Antibody variants against a DUF3263 domain-containing protein

A largely helical surface that mixes hydrophobic, polar and charged side chains poses an awkward problem: a binder must cover the greasy patches while replacing the hydrogen bonds that nearby polar groups made with water. The site on this target, a DUF3263 domain-containing protein from Actinomycetes, was such a surface, and the binder was an antibody Fv. All structures were predicted, and all binding outcomes were computed from them rather than measured.

The target sequence was: MTSEGTSGGTGGGGIGALSPQDEAVLGVERRSWPRPGAKERVIRERLGISPTRYYQLLNALLDDPRALAHDPVTVNRLRRVREARRGRR

The starting antibody was: VH: EVQLVESGGGLVQPGGSLRLSCAASGFTFADYVMNWVRQAPGKGLEWVGQILNFLSDYTTHYAESVKGRFTISRDDSKNSLYLQMNSLKTEDTAVYYCARDDLGGSQGIDYWGQGTTVTVSS VL: DIVMTQTPLSLSVTPGQPASISCKSSQSLLYSDGNNALNWVLQKPGQSPQRLIYEVSNRASGVPDRFSGSGSGTDFTLKISRVEAEDVGVYYCMQTYGPYTFGQGTKLEIK

This is the structural model for those sequences.
Amino acid sequence: MTSEGTSGGTGGGGIGALSPQDEAVLGVERRSWPRPGAKERVIRERLGISPTRYYQLLNALLDDPRALAHDPVTVNRLRRVREARRGRR
Amino acid sequence: EVQLVESGGGLVQPGGSLRLSCAASGFTFADYVMNWVRQAPGKGLEWVGQILNFLSDYTTHYAESVKGRFTISRDDSKNSLYLQMNSLKTEDTAVYYCARDDLGGSQGIDYWGQGTTVTVSS
Amino acid sequence: DIVMTQTPLSLSVTPGQPASISCKSSQSLLYSDGNNALNWVLQKPGQSPQRLIYEVSNRASGVPDRFSGSGSGTDFTLKISRVEAEDVGVYYCMQTYGPYTFGQGTKLEIK
Repeated sequence: MTSEGTSGGTGGGGIGALSPQDEAVLGVERRSWPRPGAKERVIRERLGISPTRYYQLLNALLDDPRALAHDPVTVNRLRRVREARRGRR
Repeated sequence: EVQLVESGGGLVQPGGSLRLSCAASGFTFADYVMNWVRQAPGKGLEWVGQILNFLSDYTTHYAESVKGRFTISRDDSKNSLYLQMNSLKTEDTAVYYCARDDLGGSQGIDYWGQGTTVTVSS
Repeated sequence: DIVMTQTPLSLSVTPGQPASISCKSSQSLLYSDGNNALNWVLQKPGQSPQRLIYEVSNRASGVPDRFSGSGSGTDFTLKISRVEAEDVGVYYCMQTYGPYTFGQGTKLEIK
């Protein structure tokens, strides 16, 4: 079983498994949140990170092909939000 | 090149209001968490607050010392960060810095502006 | 709020000699992914603050390798292996685990 180590070297950004933390971030984004405070509490308590770090990780995940493969509905929705907010110059 | 340029500082009486601006360039402003940090004359650095990016719907956090009096906002279409300061106190006298958080996995301020001076004095 | 305590608050060093600054937090800065939310900031005389070290031990771009950071949890150290005249200024530790807070600062001077 030698190919997985080799393909990891060449396909680092390709289709593969997300880390448990990255899956958890996408899991939080799949939910609807009635209040921003409820989401922040879950981020701190369940993921063990600050909201600032959480949104930095989320922004990076939107460019990760592994995230798209894992949860295309969530990733494509958030990509559309990001494009709308980035605006043109 | 990353640039952060603060403006709007000046002399104001206690109880007054002042609005600071920070013009950003050289990076995709909308992606970044932005901070205000201040430094009273002869004192250390004190974080004032932050505004997160659009993914959070622009969530803000504030130091307890300014909560309820200061409001941070941003306009991503103008690459601008703002600090509205109300009910100013002499303790708010400081140089105010615009500061950008690192976008990567590491959290922390990676660029600072030159600062703008606010003096609250009767 | 997380209280950051620096020691010493002032340091006078002969050029070429080492310097060491301690930073202690009132609670752990360790994230669940193994990273610590501890940074070092330098403010040279008459200048704005600048990033020195992030996530305990990573030097910011352009920072000489005579600067090193270490520690975990609540206890952190910044070391300068050989102090040079350009290193004068005030060094702050800063945590980003909760609402950001800074240490009191350590003023480094040349003897």

Residues are numbered sequentially along each chain, without an antibody numbering scheme. Each mutant was made from the best design so far and compared with it.

With heavy-chain Phe54 to Glu and Ser56 to Ala, predicted affinity for the target decreased. Neither the starting design nor this CDR-H2 mutant could be placed reliably on the target, so no contact explained the result. An aromatic ring gave way to a charge and a hydroxyl was lost, and the two effects could not be separated.

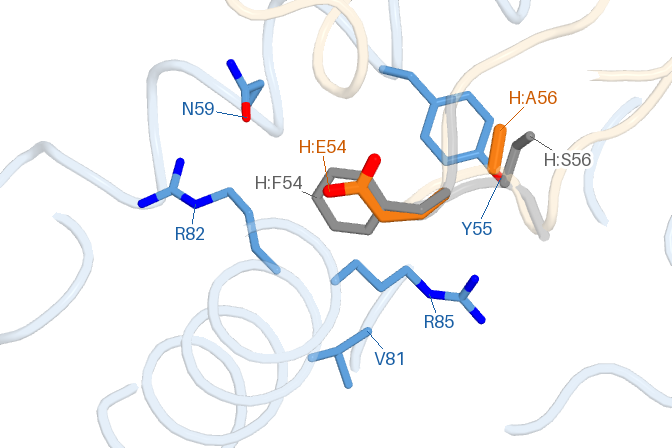
Heavy-chain Phe54 to Glu and Ser56 to Ala, with old side chains in gray, new ones in orange, and target Tyr55, Asn59, Val81, Arg82 and Arg85 in blue. Only one of the repeated predictions is pictured each time, with dashes for its possible hydrogen bonds; the discussion ignores those that don't recur across predictions.

The light-chain Tyr31 to Leu mutant had lower computed affinity than the starting design. Leucine kept hydrophobic character in CDR-L1 but lacked the ring and hydroxyl. Either might have mattered, although the binding geometry remained too uncertain to tell.

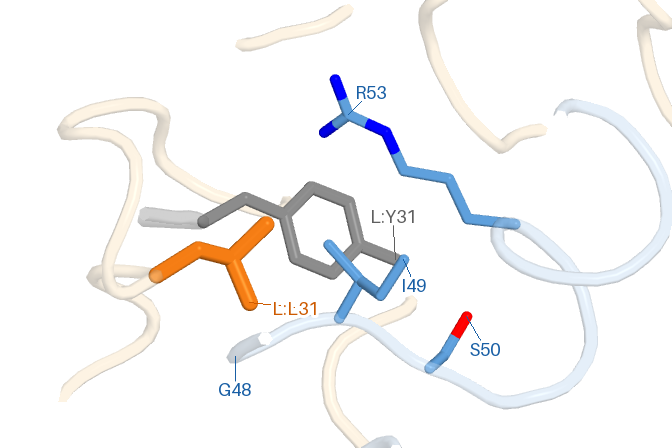
Light-chain Tyr31 to Leu, with target Gly48, Ile49, Ser50 and Arg53.

For this binder, heavy-chain Ser56 to Arg together with Tyr58 to Trp hindered predicted binding. Both mutations added bulk to CDR-H2, and one added positive charge, but there was no dependable pose from which to assign a cause.

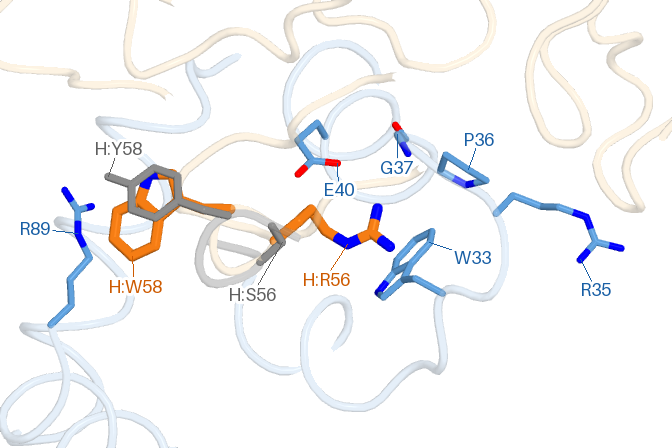
Heavy-chain Ser56 to Arg and Tyr58 to Trp, with the old binder laid onto the new pose beside target Trp33, Arg35, Pro36, Glu40 and Arg89.

Heavy-chain Ala30 to Phe with light-chain Tyr100 to His was worth a look because it impaired modelled binding. The mutations lay in CDR-H1 and CDR-L3, respectively, and with the pose still unsettled, neither could be singled out.

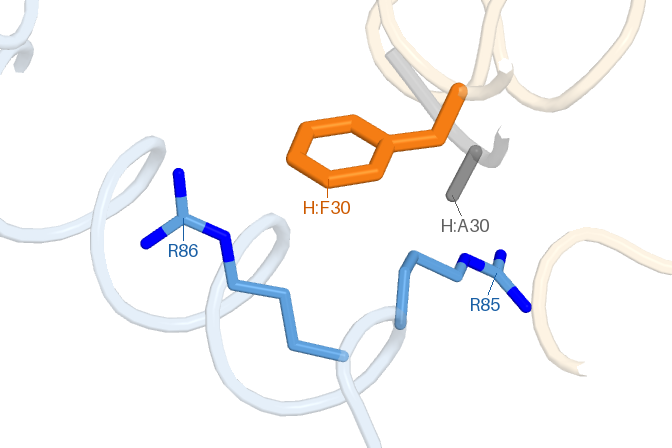
Heavy-chain Ala30 to Phe, with target Arg85 and Arg86.

Predicted affinity decreased when heavy-chain Leu55 was changed to Tyr. This put a larger, flatter side chain with a polar tip into CDR-H2. Neither model was reliable enough to show what it met on the target.

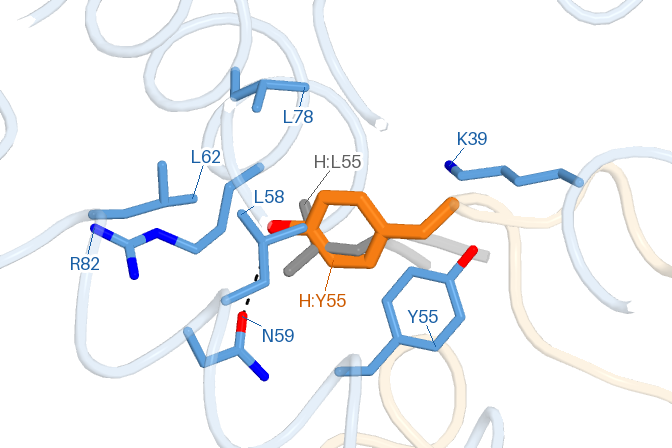
Heavy-chain Leu55 to Tyr, with target Lys39, Tyr55, Leu58, Asn59, Leu62 and Leu78.

Heavy-chain Asp31 to Ser gave lower expected affinity than the starting design. Removing a negative charge from CDR-H1 might have reduced attraction to this arginine-rich target, but no trustworthy contacts were available to check that idea.

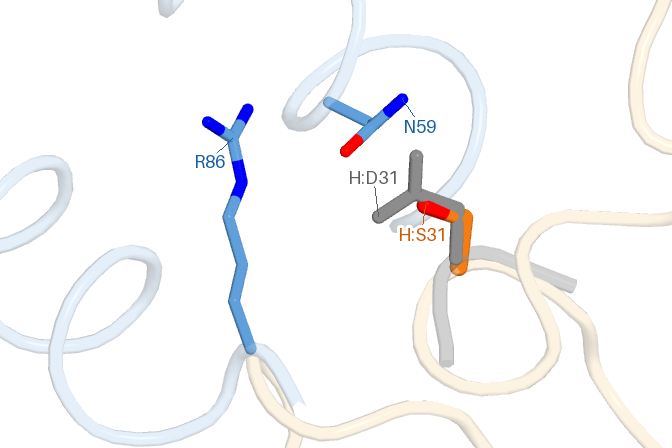
Heavy-chain Asp31 to Ser, with target Asn59 and Arg86.

Light-chain Asp33 to Phe hindered binding in the prediction. It exchanged a CDR-L1 carboxylate for a hydrophobic ring, and again no well-defined pose explained the loss. The starting sequence remained the best design so far.

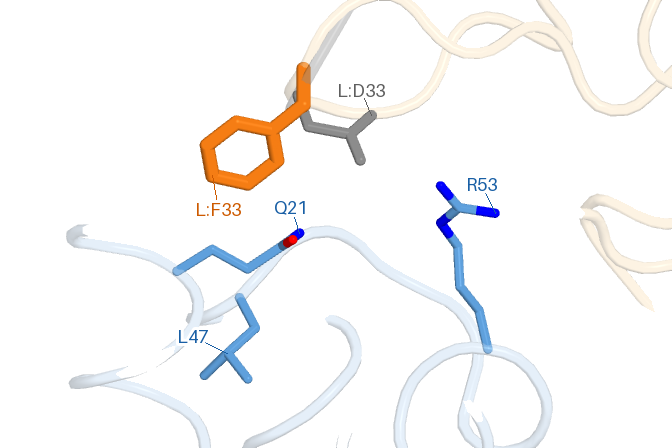
Light-chain Asp33 to Phe, with target Gln21, Leu47 and Arg53.

Light-chain Asn35 to Val deserved attention because it improved predicted binding. The antibody now took a credible position on the target, yet the new CDR-L1 valine only grazed target Arg53. So slight a contact hardly explained the gain, and the branched side chain may instead have influenced the shape of the loop. The mutation was carried forward.

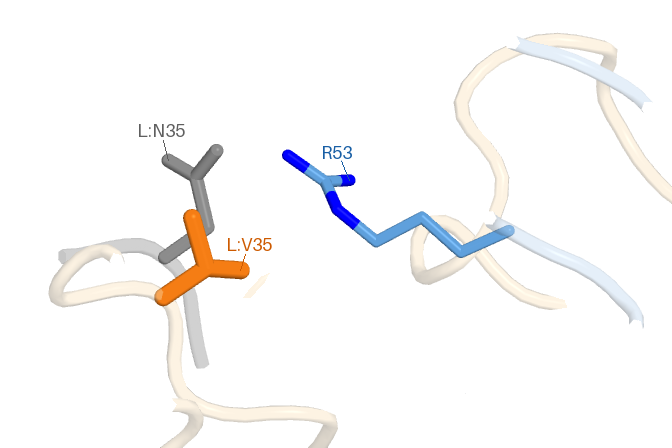
Light-chain Asn35 to Val, with target Arg53.

With heavy-chain Leu103 to Gln, computed affinity was roughly maintained. Both side chains at this CDR-H3 position merely brushed target Gln56, which suggested that neither contributed much. Elsewhere, light-chain Asp33 gained packing against target Gln21, while light-chain Tyr31 lost its packing against target Ser50. The leucine stayed.

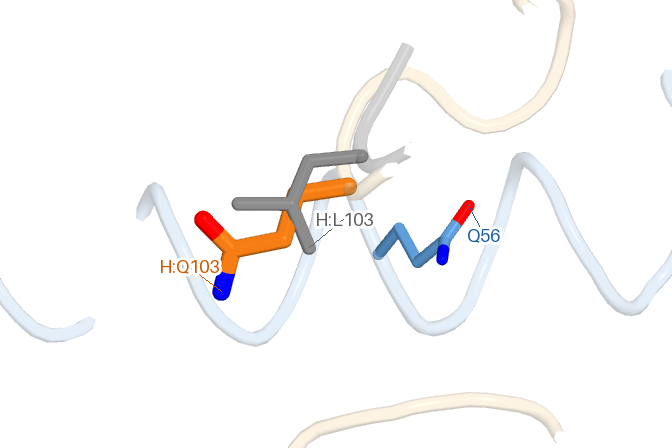
Heavy-chain Leu103 to Gln, with target Gln56.

Heavy-chain Leu55 to Tyr, now in the light-chain Val35 background, gave far lower predicted affinity than the best design so far. The leucine had nestled among target Tyr55, Leu58, Asn59 and Leu62, whereas the mutant could no longer be placed with confidence. This mostly hydrophobic helical patch probably suited a compact aliphatic group better than a long ring ending in a hydroxyl. The mutation was dropped.

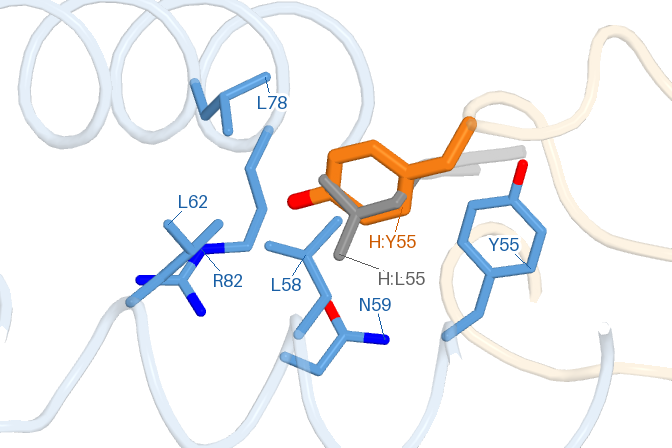
Heavy-chain Leu55 to Tyr, with target Tyr55, Leu58, Asn59, Leu62, Leu78 and Arg82.

Heavy-chain Val33 to Phe helped modelled binding. The CDR-H1 valine had reached only target Thr52, but the ring also lay against target Tyr55 and Gln56, a helical turn farther along. Heavy-chain Leu52 and His61 lost their packing against target Pro51, and that histidine also lost a hydrogen bond to target Glu40. Broader coverage of the helix apparently outweighed those losses, and the phenylalanine was kept.

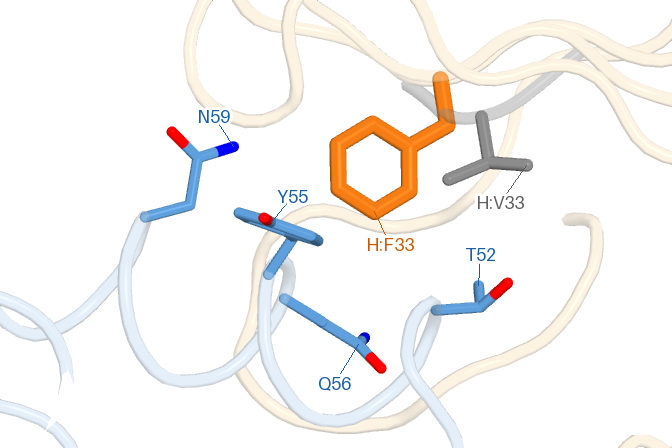
Heavy-chain Val33 to Phe, with target Thr52, Tyr55, Gln56 and Asn59.

Heavy-chain Leu55 to Phe with Ser56 to Trp merited a look because it impaired predicted binding. The pose shifted. Compared with leucine, the phenylalanine retained target Tyr55 and Leu58 but exchanged Asn59, Leu62 and Leu78 for Glu29 and Tyr54. Where serine had rested against target Tyr55, tryptophan met target Lys39, Glu40, Ile43, Pro51 and Tyr54. Other contacts appeared too, but heavy-chain Phe33 left target Tyr55 and Gln56, and heavy-chain Thr28 left target Arg86. The combined bulk seemed to have displaced the antibody from a better fit, and neither mutation was retained.

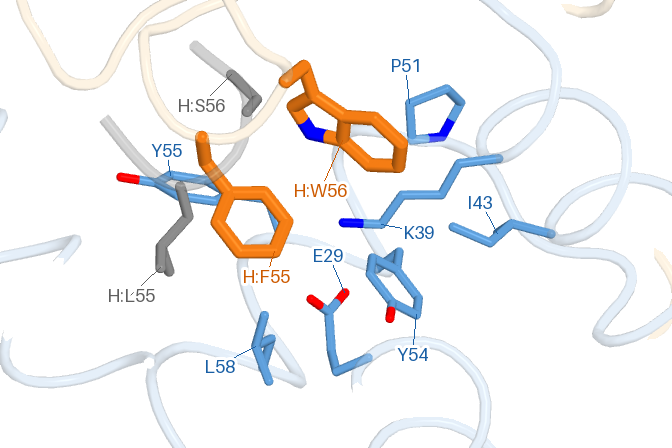
Heavy-chain Leu55 to Phe and Ser56 to Trp, with target Glu29, Lys39, Ile43, Pro51, Tyr54, Tyr55 and Leu58.

The expected affinity of the heavy-chain Gln107 to Tyr mutant decreased. This CDR-H3 glutamine had packed against target Thr52 and Gln56 and made a backbone hydrogen bond to the latter. Tyrosine preserved only the packing against Gln56, perhaps because accommodating its ring moved the backbone. The glutamine stayed.

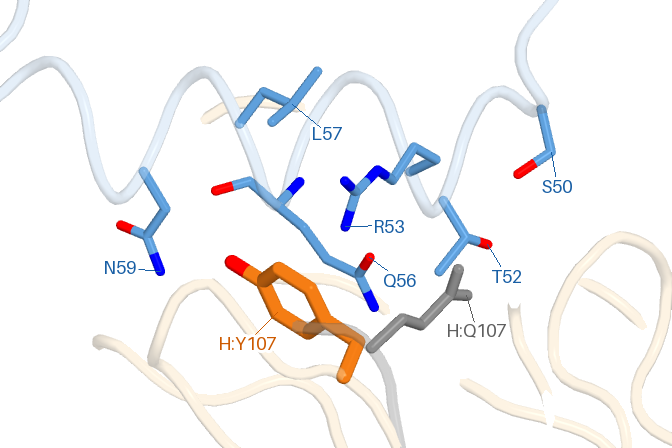
Heavy-chain Gln107 to Tyr, with target Thr52, Arg53, Gln56 and Leu57.

Heavy-chain Phe33 to Met with Gln50 to Thr gave lower computed affinity than the best design so far. Methionine still covered target Tyr55 and Gln56 but lost Thr52, and the shorter CDR-H2 threonine scarcely reached that same residue, to which glutamine had hydrogen-bonded. Heavy-chain Leu52 and His61 regained their packing against target Pro51 without rescuing the result. A looser hold on target Thr52, through either mutation or both, was a plausible cause, and the pair was set aside.

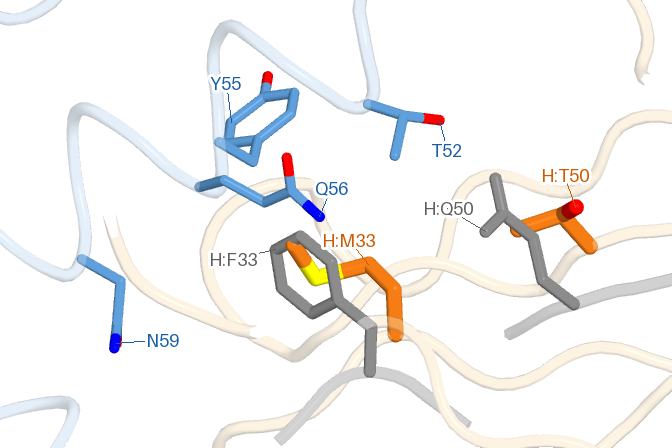
Heavy-chain Phe33 to Met and Gln50 to Thr, with target Thr52, Tyr55, Gln56 and Asn59.

Heavy-chain Ser56 to Ile severely hindered predicted binding. Serine had sat against target Tyr55, and with isoleucine the complex had no reliable arrangement. The position may have had little room for a branched side chain, or the loop may have depended on the hydroxyl. Serine was retained.

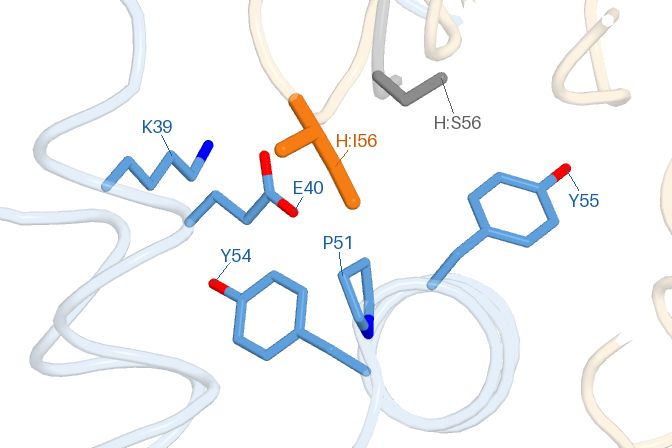
Heavy-chain Ser56 to Ile, with target Lys39, Glu40, Pro51, Tyr54 and Tyr55.

Heavy-chain Leu103 to Tyr was of interest because it improved computed binding. In this background the leucine packed against target Asn59. Tyrosine preserved that contact and added hydrogen bonds to target Asp63 and Arg82. Since glutamine had made little difference earlier, polarity alone seemed insufficient. More likely, the rigid ring carried a hydroxyl, able both to donate and to accept, out to the charged pair. The mutation was carried forward.

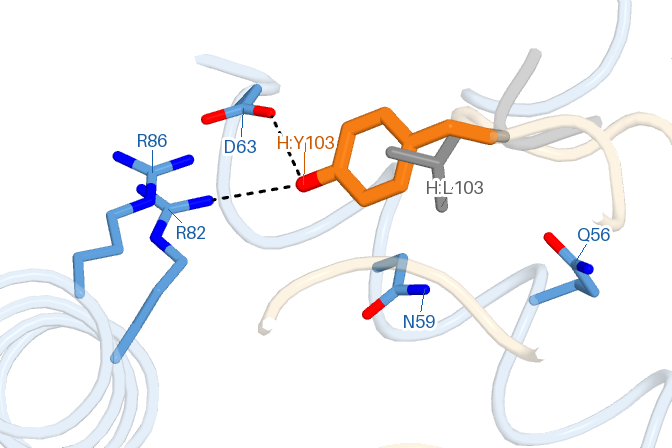
Heavy-chain Leu103 to Tyr, with target Gln56, Asn59, Asp63, Arg82 and Arg86.

With heavy-chain Gly105 to Pro and light-chain Ser32 to Gly, predicted affinity increased. The CDR-H3 proline kept the backbone hydrogen bond to target Arg53 and added packing against target Ala60. In CDR-L1, serine's hydrogen bond to target Gln21 gave way to one between the backbones of the new glycine and target Gly48. Proline may have stiffened one loop while glycine let the other approach more closely, but their contributions were not isolated. Both were kept.

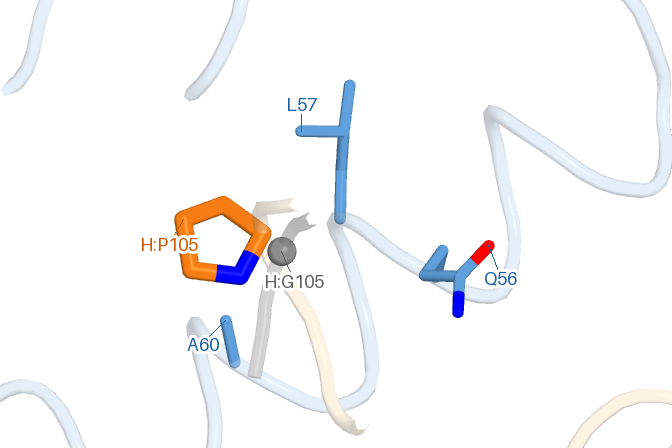
Heavy-chain Gly105 to Pro, with target Gln56, Leu57 and Ala60.

That mutant was the best overall, with far better predicted binding than the start and a confidently modelled interface. It combined heavy-chain Val33 to Phe, Leu103 to Tyr and Gly105 to Pro with light-chain Ser32 to Gly and Asn35 to Val.

Its sequence was: VH: EVQLVESGGGLVQPGGSLRLSCAASGFTFADYFMNWVRQAPGKGLEWVGQILNFLSDYTTHYAESVKGRFTISRDDSKNSLYLQMNSLKTEDTAVYYCARDDYGPSQGIDYWGQGTTVTVSS VL: DIVMTQTPLSLSVTPGQPASISCKSSQSLLYGDGVNALNWVLQKPGQSPQRLIYEVSNRASGVPDRFSGSGSGTDFTLKISRVEAEDVGVYYCMQTYGPYTFGQGTKLEIK

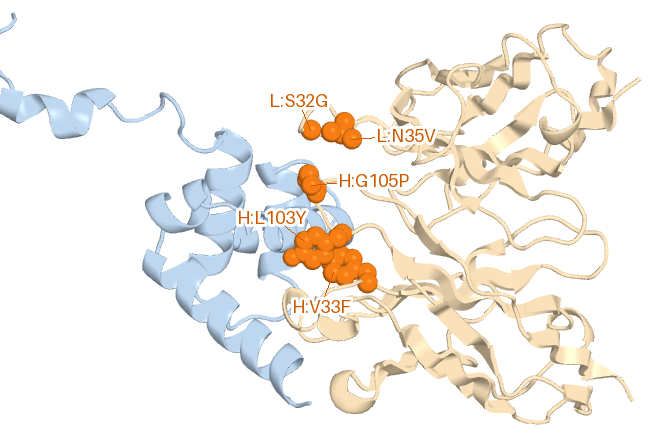
The whole final complex, with the target in pale blue, the antibody in pale orange and the side chains that differ from the start as orange spheres.

Taken together, the predictions favored closely fitted heavy-chain packing along the target helix from Thr52 to Asp63. This meant an aromatic ring at heavy-chain position 33 across target Thr52, Tyr55 and Gln56, and a leucine at heavy-chain position 55 in the patch around target Leu58, Leu62 and Leu78. Beside them, heavy-chain Leu52 and the small Ser56 lay against target Tyr55, while heavy-chain Phe54 covered target Val81, Arg82 and Arg85.

Around that core, the models favored polar groups with enough reach. Heavy-chain Tyr103 hydrogen-bonded to target Asp63, Arg82 and the Asn59 backbone, heavy-chain Gln50 to target Thr52, and heavy-chain Asn53 to target Asn59. Carboxylates formed salt bridges, heavy-chain Asp31 with target Arg86, and light-chain Asp33 and Glu55 with target Arg53, against which light-chain Tyr31 and Val35 also packed. Heavy-chain Pro105 and light-chain Gly32 were favored as a pair.

The predictions argued against aromatic residues at heavy-chain position 55, extra bulk at heavy-chain position 56 and tyrosine in place of heavy-chain Gln107, and against giving up light-chain Tyr31 or either salt-bridging aspartate. Larger side chains tended to be favored where they kept the position's existing contacts and extended them along the helix.